# Designing a minibinder around a tyrosine on an A/B barrel

A tyrosine, with a flat ring to lean against and a hydroxyl for hydrogen bonding, marks the site on our target, a stress-response A/B barrel domain-containing protein from Methylacidiphilum. Facing it is a helical minibinder of 93 residues.

Target: MIHHICLLSSPKAASPEQIDNLMIETRLRLLKIPEVMNLRVGKSVNSNNSYFFFFSFDVDSLEKLELVKQTAYYYQFEKQVLSSLSALKTEYDFEMEPKKETD

Starting binder: GFKKELEELMNEMADAEEKEEKEKLLKKIAELAKKAKTEEDKEKAAKQVFYAARTDEDLYKKAVEYLDKYFKKDEEFRESYLKIKEVAERLRQ

Predicted structure:
Amino acid sequence: MIHHICLLSSPKAASPEQIDNLMIETRLRLLKIPEVMNLRVGKSVNSNNSYFFFFSFDVDSLEKLELVKQTAYYYQFEKQVLSSLSALKTEYDFEMEPKKETD
Amino acid sequence: GFKKELEELMNEMADAEEKEEKEKLLKKIAELAKKAKTEEDKEKAAKQVFYAARTDEDLYKKAVEYLDKYFKKDEEFRESYLKIKEVAERLRQ
Repeated sequence: MIHHICLLSSPKAASPEQIDNLMIETRLRLLKIPEVMNLRVGKSVNSNNSYFFFFSFDVDSLEKLELVKQTAYYYQFEKQVLSSLSALKTEYDFEMEPKKETD
Repeated sequence: GFKKELEELMNEMADAEEKEEKEKLLKKIAELAKKAKTEEDKEKAAKQVFYAARTDEDLYKKAVEYLDKYFKKDEEFRESYLKIKEVAERLRQ
């Protein structure tokens, strides 16, 4: 299982209302993608954070992560939600810790 | 151009609520794949047809029908198409 983390920065400060709306919109759009699991969204609580917002989710594989990024819902999220804030993504992918064997 | 047309159809597909509307959009994206001038653009559009239909068996059957009509016997794109189709089927499991 792969954990995908996306940290958002922006050249222009987003208002608290814009950030709260971003939390709502991220969930509304990304939860429509069946391969997206354990979606989390969060806003910065420190003025010293380089990133004002993050979202993260799990996917079964890197191949399914590529599928997620090519869905119409994800494309629409990037072009309509993230672009409206001029948000820049910094992405990290991690293999989740091993679970007990299931075979 | 191709990029703009695909983007418009993807937006319509994301907003569509009715299966009949989704089916018509799948057909339009498949037609765009046929008209695409590069292998890369054909691949992008074909993937979108399969991926948009992946969660509904009726829509997926239509997606296969529309794309097979254009690419199953296409001398230049057939190999790439069959690989995309195989991957799309695997990703649904």

Every structure and effect described here is computed by a predictive model, not measured. Each trial mutates the best binder so far, called the reference, and is compared with it.

At the start, binder helix 1 lies against that tyrosine, Tyr75, and its neighbours. Helix 3 meets target Glu35, Leu67 and Gln70, while helix 5 reaches target Glu63, Lys64 and Leu67.

## Helix 3 and the target's loop glutamate

Q: How does p.Met10Lys + p.Asp15Asn + p.Lys22Phe + p.Arg54Gly compare with the starting reference?

A: It probably underperforms by a wide margin. In the reference, helix 1 sets Met10 against target Ala72 and Tyr75, and Asp15 hydrogen-bonds to target Gln76. Arg54, in helix 3, forms a salt bridge with target Glu35 and rests on target Leu67, while Lys22, in helix 2, has no lasting contact. The variant cannot be placed reliably, and no single mutation can be blamed.

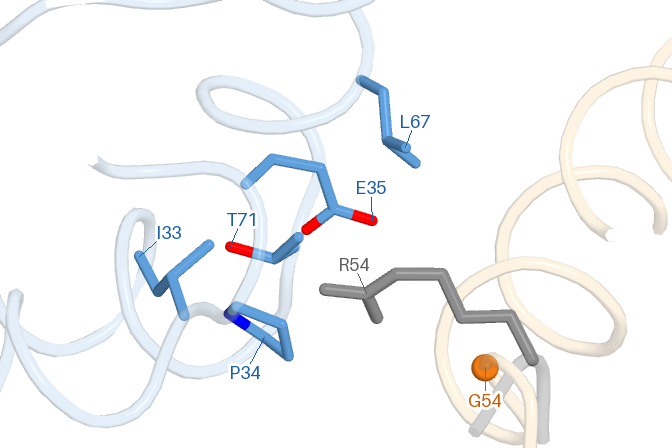
The p.Arg54Gly site, overlaid on the reference pose, with the old side chain gray, the new residue orange and target residues including Glu35 and Leu67 blue. Here and below, any dashes link polar atoms that lie close in one sampled model; the text follows the consensus of the predictions, so the two can differ.

Q: Should p.Arg54Gln alone bind worse than the reference?

A: Yes, it is predicted to bind far worse. Glutamine is polar but shorter than arginine and uncharged, so it cannot reproduce the salt bridge to target Glu35. No convincing complex emerges, suggesting that arginine's charge, reach or both help anchor the binder.

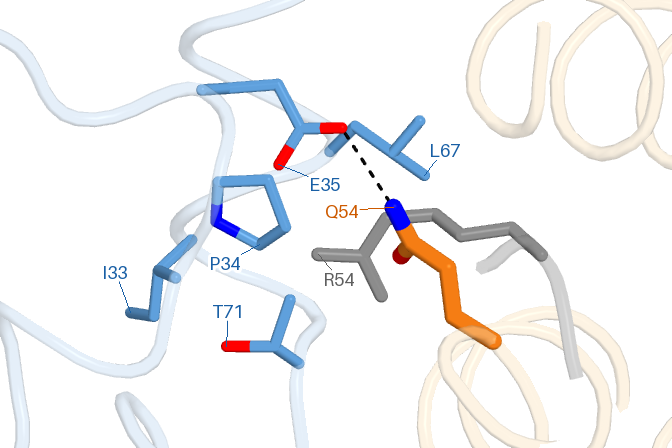
The p.Arg54Gln mutation beside target Pro34, Glu35 and Leu67.

Q: Is binding worse or better with p.Arg54Thr?

A: Much worse, in the prediction, and the binder's placement is again uncertain. Short, branched threonine seems poorly equipped either to pair with target Glu35 or to cover target Leu67 as arginine's long stem can. Arg54 stays.

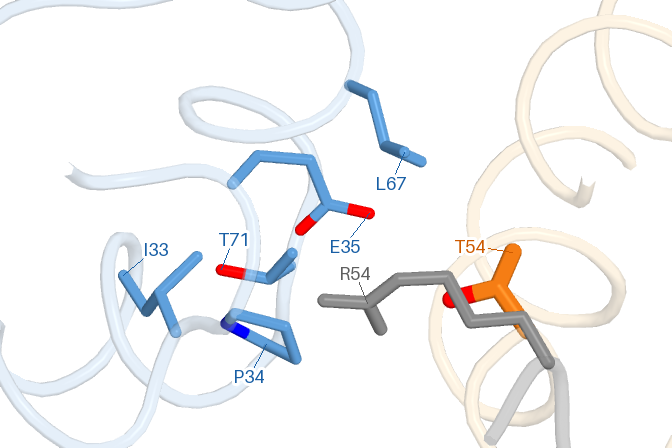
The p.Arg54Thr mutation with target Glu35, Leu67 and Thr71.

## Helices 1 and 3 along the target's helical face

Q: Does p.Asn11Phe + p.Val87Leu help or harm binding?

A: It helps predicted binding. Asn11, in helix 1, hydrogen-bonds to target Gln80; phenylalanine gives that up to nestle against target Tyr75, Gln76 and Lys79. A ring covering nonpolar surface may be worth more than a hydrogen bond that water can also supply. Position 87, in helix 5, only grazes target Glu63 before and after, so Phe11 is the likelier contributor, though it is not tested alone. Both mutations enter the reference.

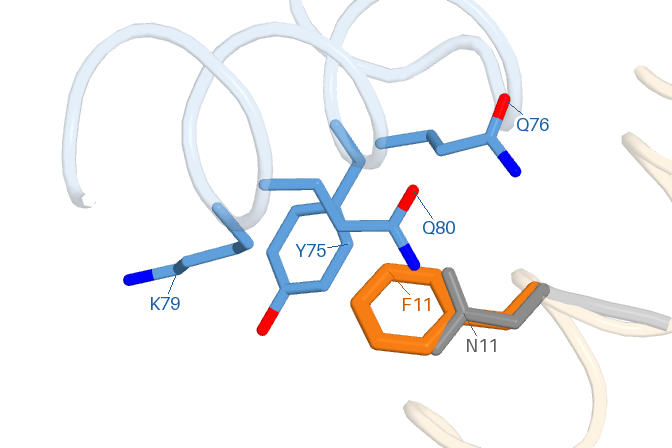
The p.Asn11Phe mutation among target Tyr75, Gln76, Lys79 and Gln80.

Q: How does p.Met10Ile + p.Tyr51Arg stack up against the reference?

A: Far behind it in modelled binding. In the reference, Met10 covers target Ala72 and Tyr75, and Tyr51, in helix 3, lies over target Leu67 and Gln70. The variant has no dependable binding geometry. Branched isoleucine may fit less easily than flexible methionine, or arginine may be a poor substitute for a ring beside leucine.

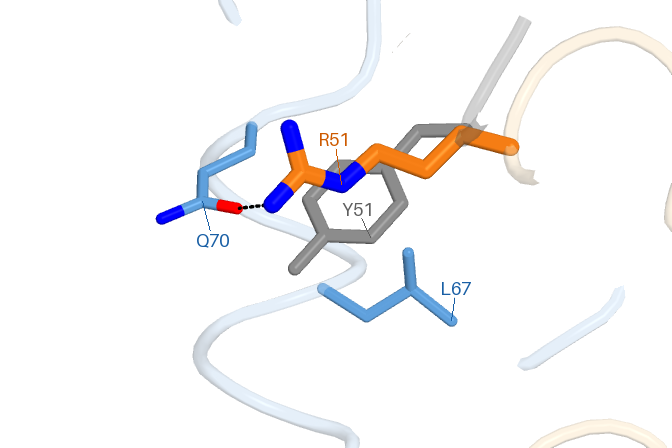
The p.Tyr51Arg mutation next to target Leu67 and Gln70.

Q: How does p.Ala14Leu + p.Gln48Phe + p.Tyr51Leu + p.Arg54Tyr affect the binder?

A: It probably falls far short of the reference. In helix 1, Leu14 keeps alanine's contacts with target Ala72 and Tyr73 and adds target Gln76. In helix 3, Phe48 trades a hydrogen bond to the target's Gln70 backbone for contact with its Tyr75. Leu51 leaves target Leu67, touching target Gln70 and Thr71 and bonding backbone to backbone with target Ala72. Tyr54 replaces the salt bridge to target Glu35 with a hydrogen bond, and moves from the target's Leu67 to its Thr71 and Tyr73.

Elsewhere, gains include a salt bridge from Asp15 to target Arg29, but Leu91, in helix 5, loses target Glu63 and Lys64. The binder appears to shift into an arrangement whose new contacts do not repay the old.

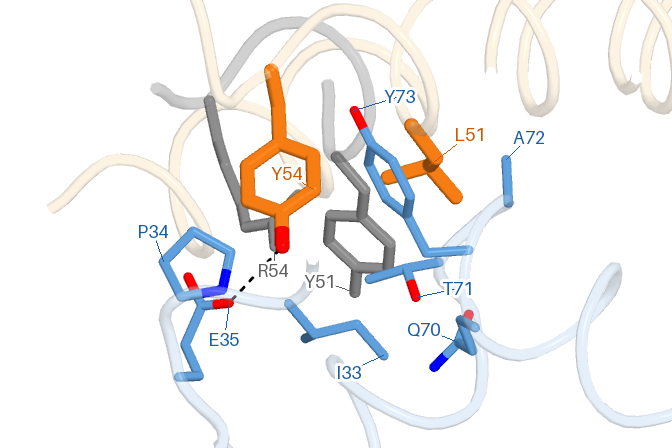
The mutations p.Arg54Tyr + p.Tyr51Leu with target Glu35, Gln70, Thr71, Ala72 and Tyr73.

Q: Should we expect weaker binding from p.Tyr51Trp?

A: No, it is expected to bind better. Tryptophan keeps tyrosine's contacts with target Leu67 and Gln70 and adds a hydrogen bond to that glutamine. Its broad ring system and NH group plausibly suit a patch that is part greasy, part polar. This mutation earns the credit alone and is carried forward.

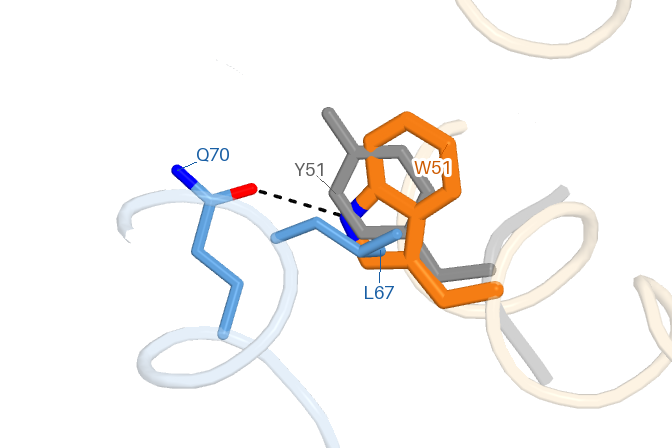
The p.Tyr51Trp mutation next to target Leu67 and Gln70.

## Position 10 and the surrounding interface

Q: Does binding get worse or better with p.Met10Lys + p.Trp51Tyr + p.Thr55Lys + p.Leu87Arg?

A: Far worse, as computed. Lys10 keeps target Ala72 but loses target Tyr75, and Tyr51 forfeits the hydrogen bond to target Gln70. Binder Phe11 and Ala14 also shed contacts, although Ala14 gains a backbone hydrogen bond to target Tyr73. Lys55, in a binder loop, and Arg87 turn glancing contacts into salt bridges with target Glu35 and Glu63, respectively. Extra charge pairs apparently cannot offset the losses.

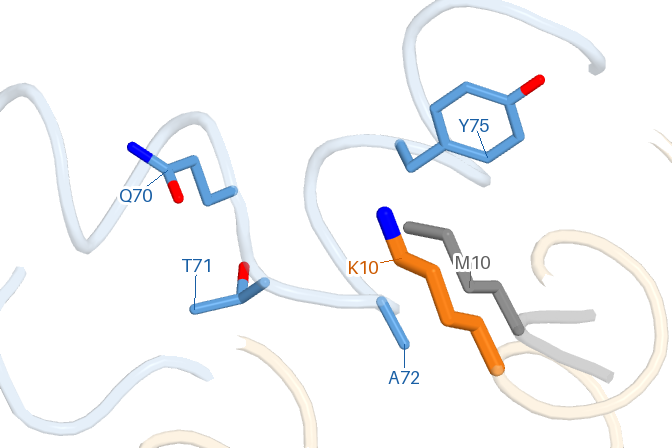
The p.Met10Lys mutation with target Gln70, Thr71, Ala72 and Tyr75.

Q: Plainly put, does p.Glu5Ala + p.Met10Lys + p.Asp15Asn + p.Phe50Tyr help or harm?

A: It greatly harms predicted binding, and the contacts do not explain why. Positions 5 (helix 1) and 50 (helix 3) have no steady target partner before or after. Lys10 still meets target Ala72 and Tyr75, and Asn15 keeps the hydrogen bond to target Gln76. One possible cost is placing lysine's charge against a largely nonpolar patch.

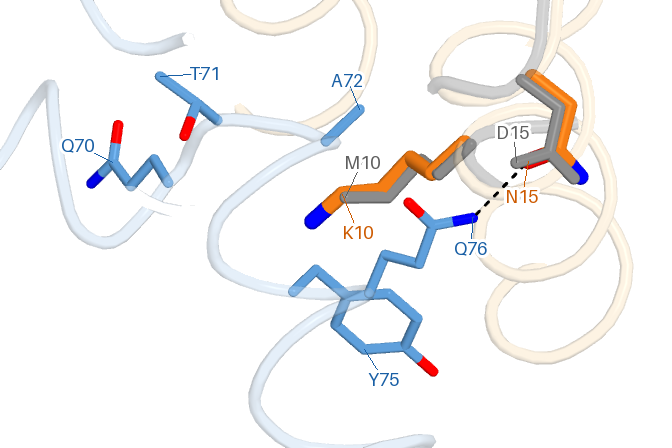
The mutations p.Met10Lys + p.Asp15Asn near target Ala72, Tyr75 and Gln76.

Q: Where does p.Met10Phe + p.Phe11Thr + p.Arg54Ile + p.Leu87Asp stand against the reference?

A: Far behind in the prediction, with no trustworthy placement. It removes the ring that meets target Tyr75, Gln76 and Lys79, stiffens position 10 and puts an acid near target Glu63. Losing the arginine that pairs with target Glu35 could be enough by itself, judging from the single mutations there.

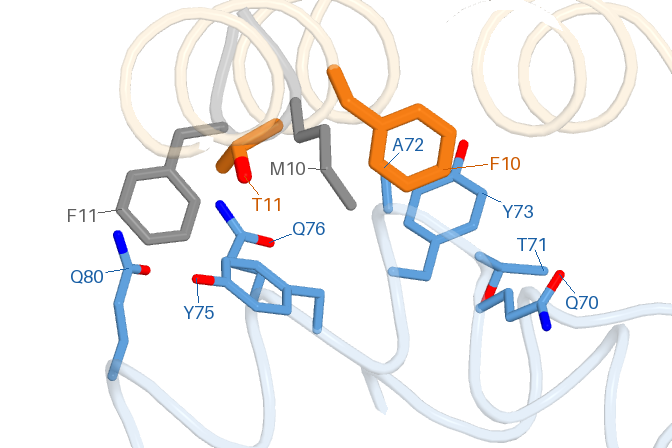
The mutations p.Phe11Thr + p.Met10Phe, overlaid on the reference pose, with target Ala72, Tyr75, Gln76 and Gln80.

Q: How does p.Met10Phe + p.Ala14Asn + p.Arg54Asn + p.Gln93Ala compare with the reference?

A: It probably does much worse, and its contacts cannot be read reliably. Ala14 normally sits against target Ala72, Tyr73 and Gln76, so enlarging it and nearby Met10 may crowd the interface. Asn54 also lacks the charge to pair with target Glu35. The binder's terminal Gln93 only brushes target Lys64, making it a less likely cause.

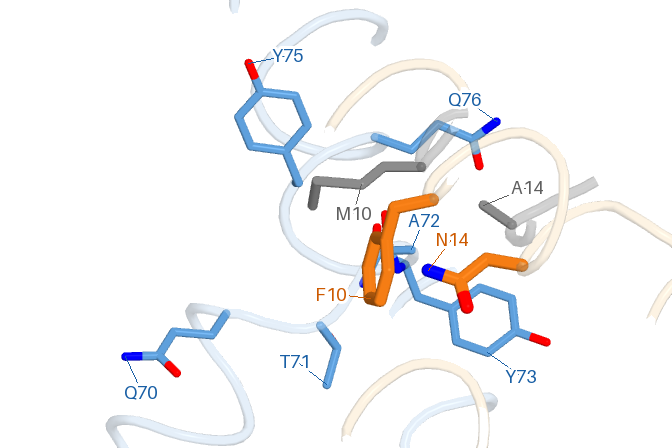
The mutations p.Met10Phe + p.Ala14Asn, overlaid on the reference pose, with target Ala72, Tyr73, Tyr75 and Gln76.

Q: Should p.Met10Ile + p.Gln48Asn bind worse than the reference?

A: Yes, far worse according to the model, which finds no settled arrangement even with Arg54 intact. Asparagine is one carbon shorter than glutamine and may not reach the backbone of target Gln70. Isoleucine may fit target Ala72 and Tyr75 less well than methionine. Either or both could be responsible.

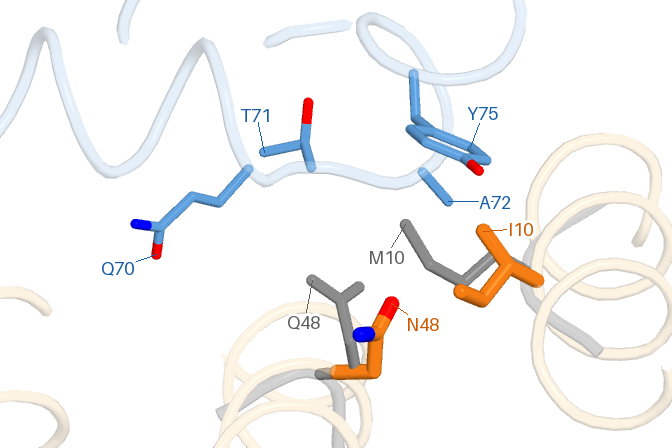
The mutations p.Met10Ile + p.Gln48Asn with target Gln70, Ala72 and Tyr75.

## The loop after helix 3, and helix 5

Q: Is binding better or worse with p.Thr55Ile?

A: Neither; predicted binding is about the same. Threonine skims target Pro34, whereas isoleucine settles against it. The nonpolar pairing is reasonable, but seems to add little at this spot. The reference keeps Thr55.

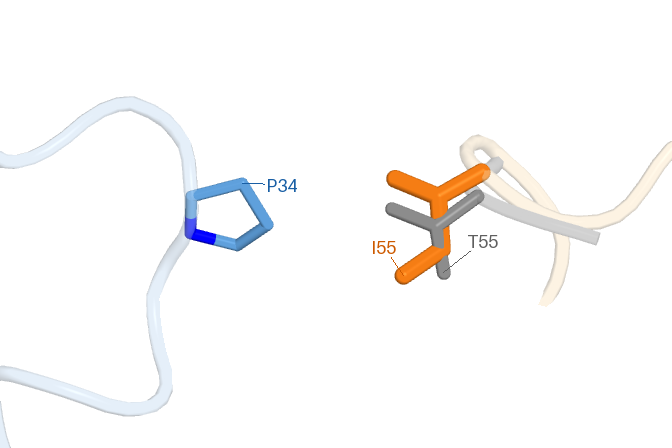
The p.Thr55Ile mutation beside target Pro34.

Q: Does p.Ile29Leu + p.Ala63Gly + p.Glu86Ala + p.Leu91Met help or harm?

A: It helps, by the model's estimate. Binder positions 29, 63 and 86, in helices 2, 4 and 5, make no persistent target contact in either form. Leu91 touches target Glu63 and Leu67 in the reference; Met91 keeps both and reaches target Lys64, while Phe11 picks up target Gln80. Flexible methionine may follow this surface more closely, though indirect effects of the other mutations remain possible. All four are carried forward.

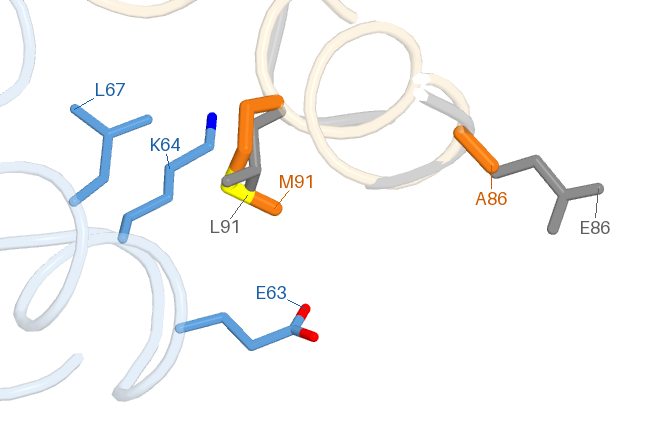
The mutations p.Leu91Met + p.Glu86Ala with target Glu63, Lys64 and Leu67.

## Position 14 and the charged contacts

Q: How does p.Glu7Pro + p.Ala14Ile + p.Arg54Lys + p.Arg90His stack up against the reference?

A: Far behind on computed binding, with no clear docking position. Proline removes Glu7's hydrogen bond to target Tyr75 and may distort helix 1, while Ile14 adds bulk near target Ala72 and Tyr73. Mostly neutral histidine is unlikely to preserve the salt bridge from Arg90, in helix 5, to target Glu63. With so much changed, we cannot tell whether lysine alone could replace Arg54.

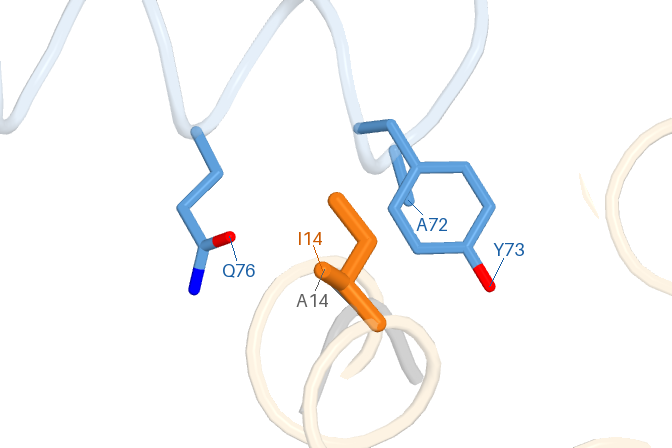
The p.Ala14Ile mutation, overlaid on the reference pose, with target Ala72, Tyr73 and Gln76.

Q: What does p.Ala14Ser + p.Arg54Tyr + p.Thr55Phe + p.Leu87Asn do to the binder?

A: It probably underperforms the reference severely, and no credible complex is found. Serine and asparagine make the contacts at target Ala72 and Glu63 more polar, and phenylalanine adds bulk beside target Pro34. Losing Arg54's salt bridge to target Glu35 is again a strong suspect, though not isolated here.

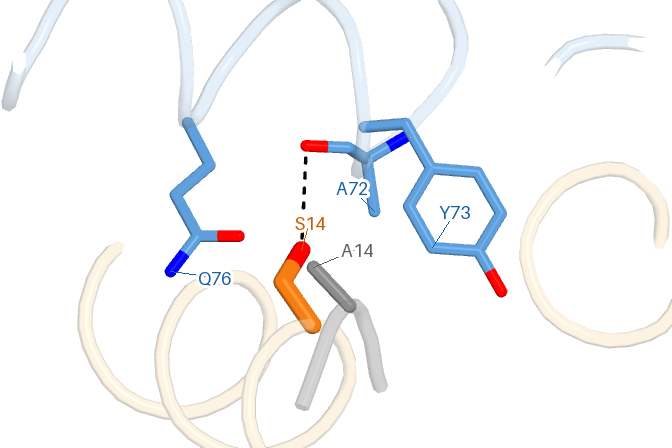
The p.Ala14Ser mutation with target Ala72, Tyr73 and Gln76.

## The whole interface

The best design carries p.Asn11Phe + p.Ile29Leu + p.Tyr51Trp + p.Ala63Gly + p.Glu86Ala + p.Val87Leu + p.Leu91Met. It is predicted to bind far better than the start, with a confidently modelled interface.

Final binder: GFKKELEELMFEMADAEEKEEKEKLLKKLAELAKKAKTEEDKEKAAKQVFWAARTDEDLYKKGVEYLDKYFKKDEEFRESYLKIKALAERMRQ

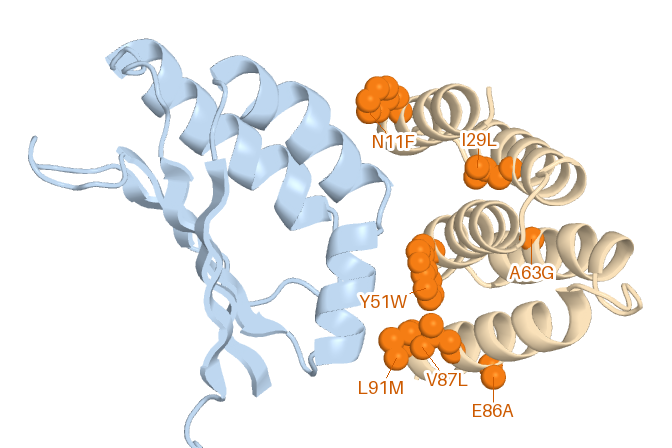
The final complex, with the target pale blue, the binder pale orange and side chains that differ from the start as orange spheres.

On helix 3, the predictions favor a long, positive arginine at 54, spanning target Glu35 and Leu67, and a large aromatic hydrogen-bond donor, tryptophan, at 51 over target Leu67 and Gln70. Single mutations support both choices.

The other preferences rest on combined mutations and modelled contacts. Around target Ala72 and Tyr75, they point to flexible, nonpolar Met10, aromatic Phe11 and small Ala14, with Met13 alongside. Glu7, Asp15 and Gln48 supply hydrogen bonds to the target's Tyr75, Gln76 and Gln70 backbone, respectively. On helix 5, Arg90 pairs with target Glu63, flanked by nonpolar Leu87 and Met91.

The predictions argue against replacing Arg54 and, less directly, against charge, branching or a ring at binder position 10 and larger side chains at 14. They also discourage trading established contacts for new ones, since even variants with added salt bridges can fall far behind.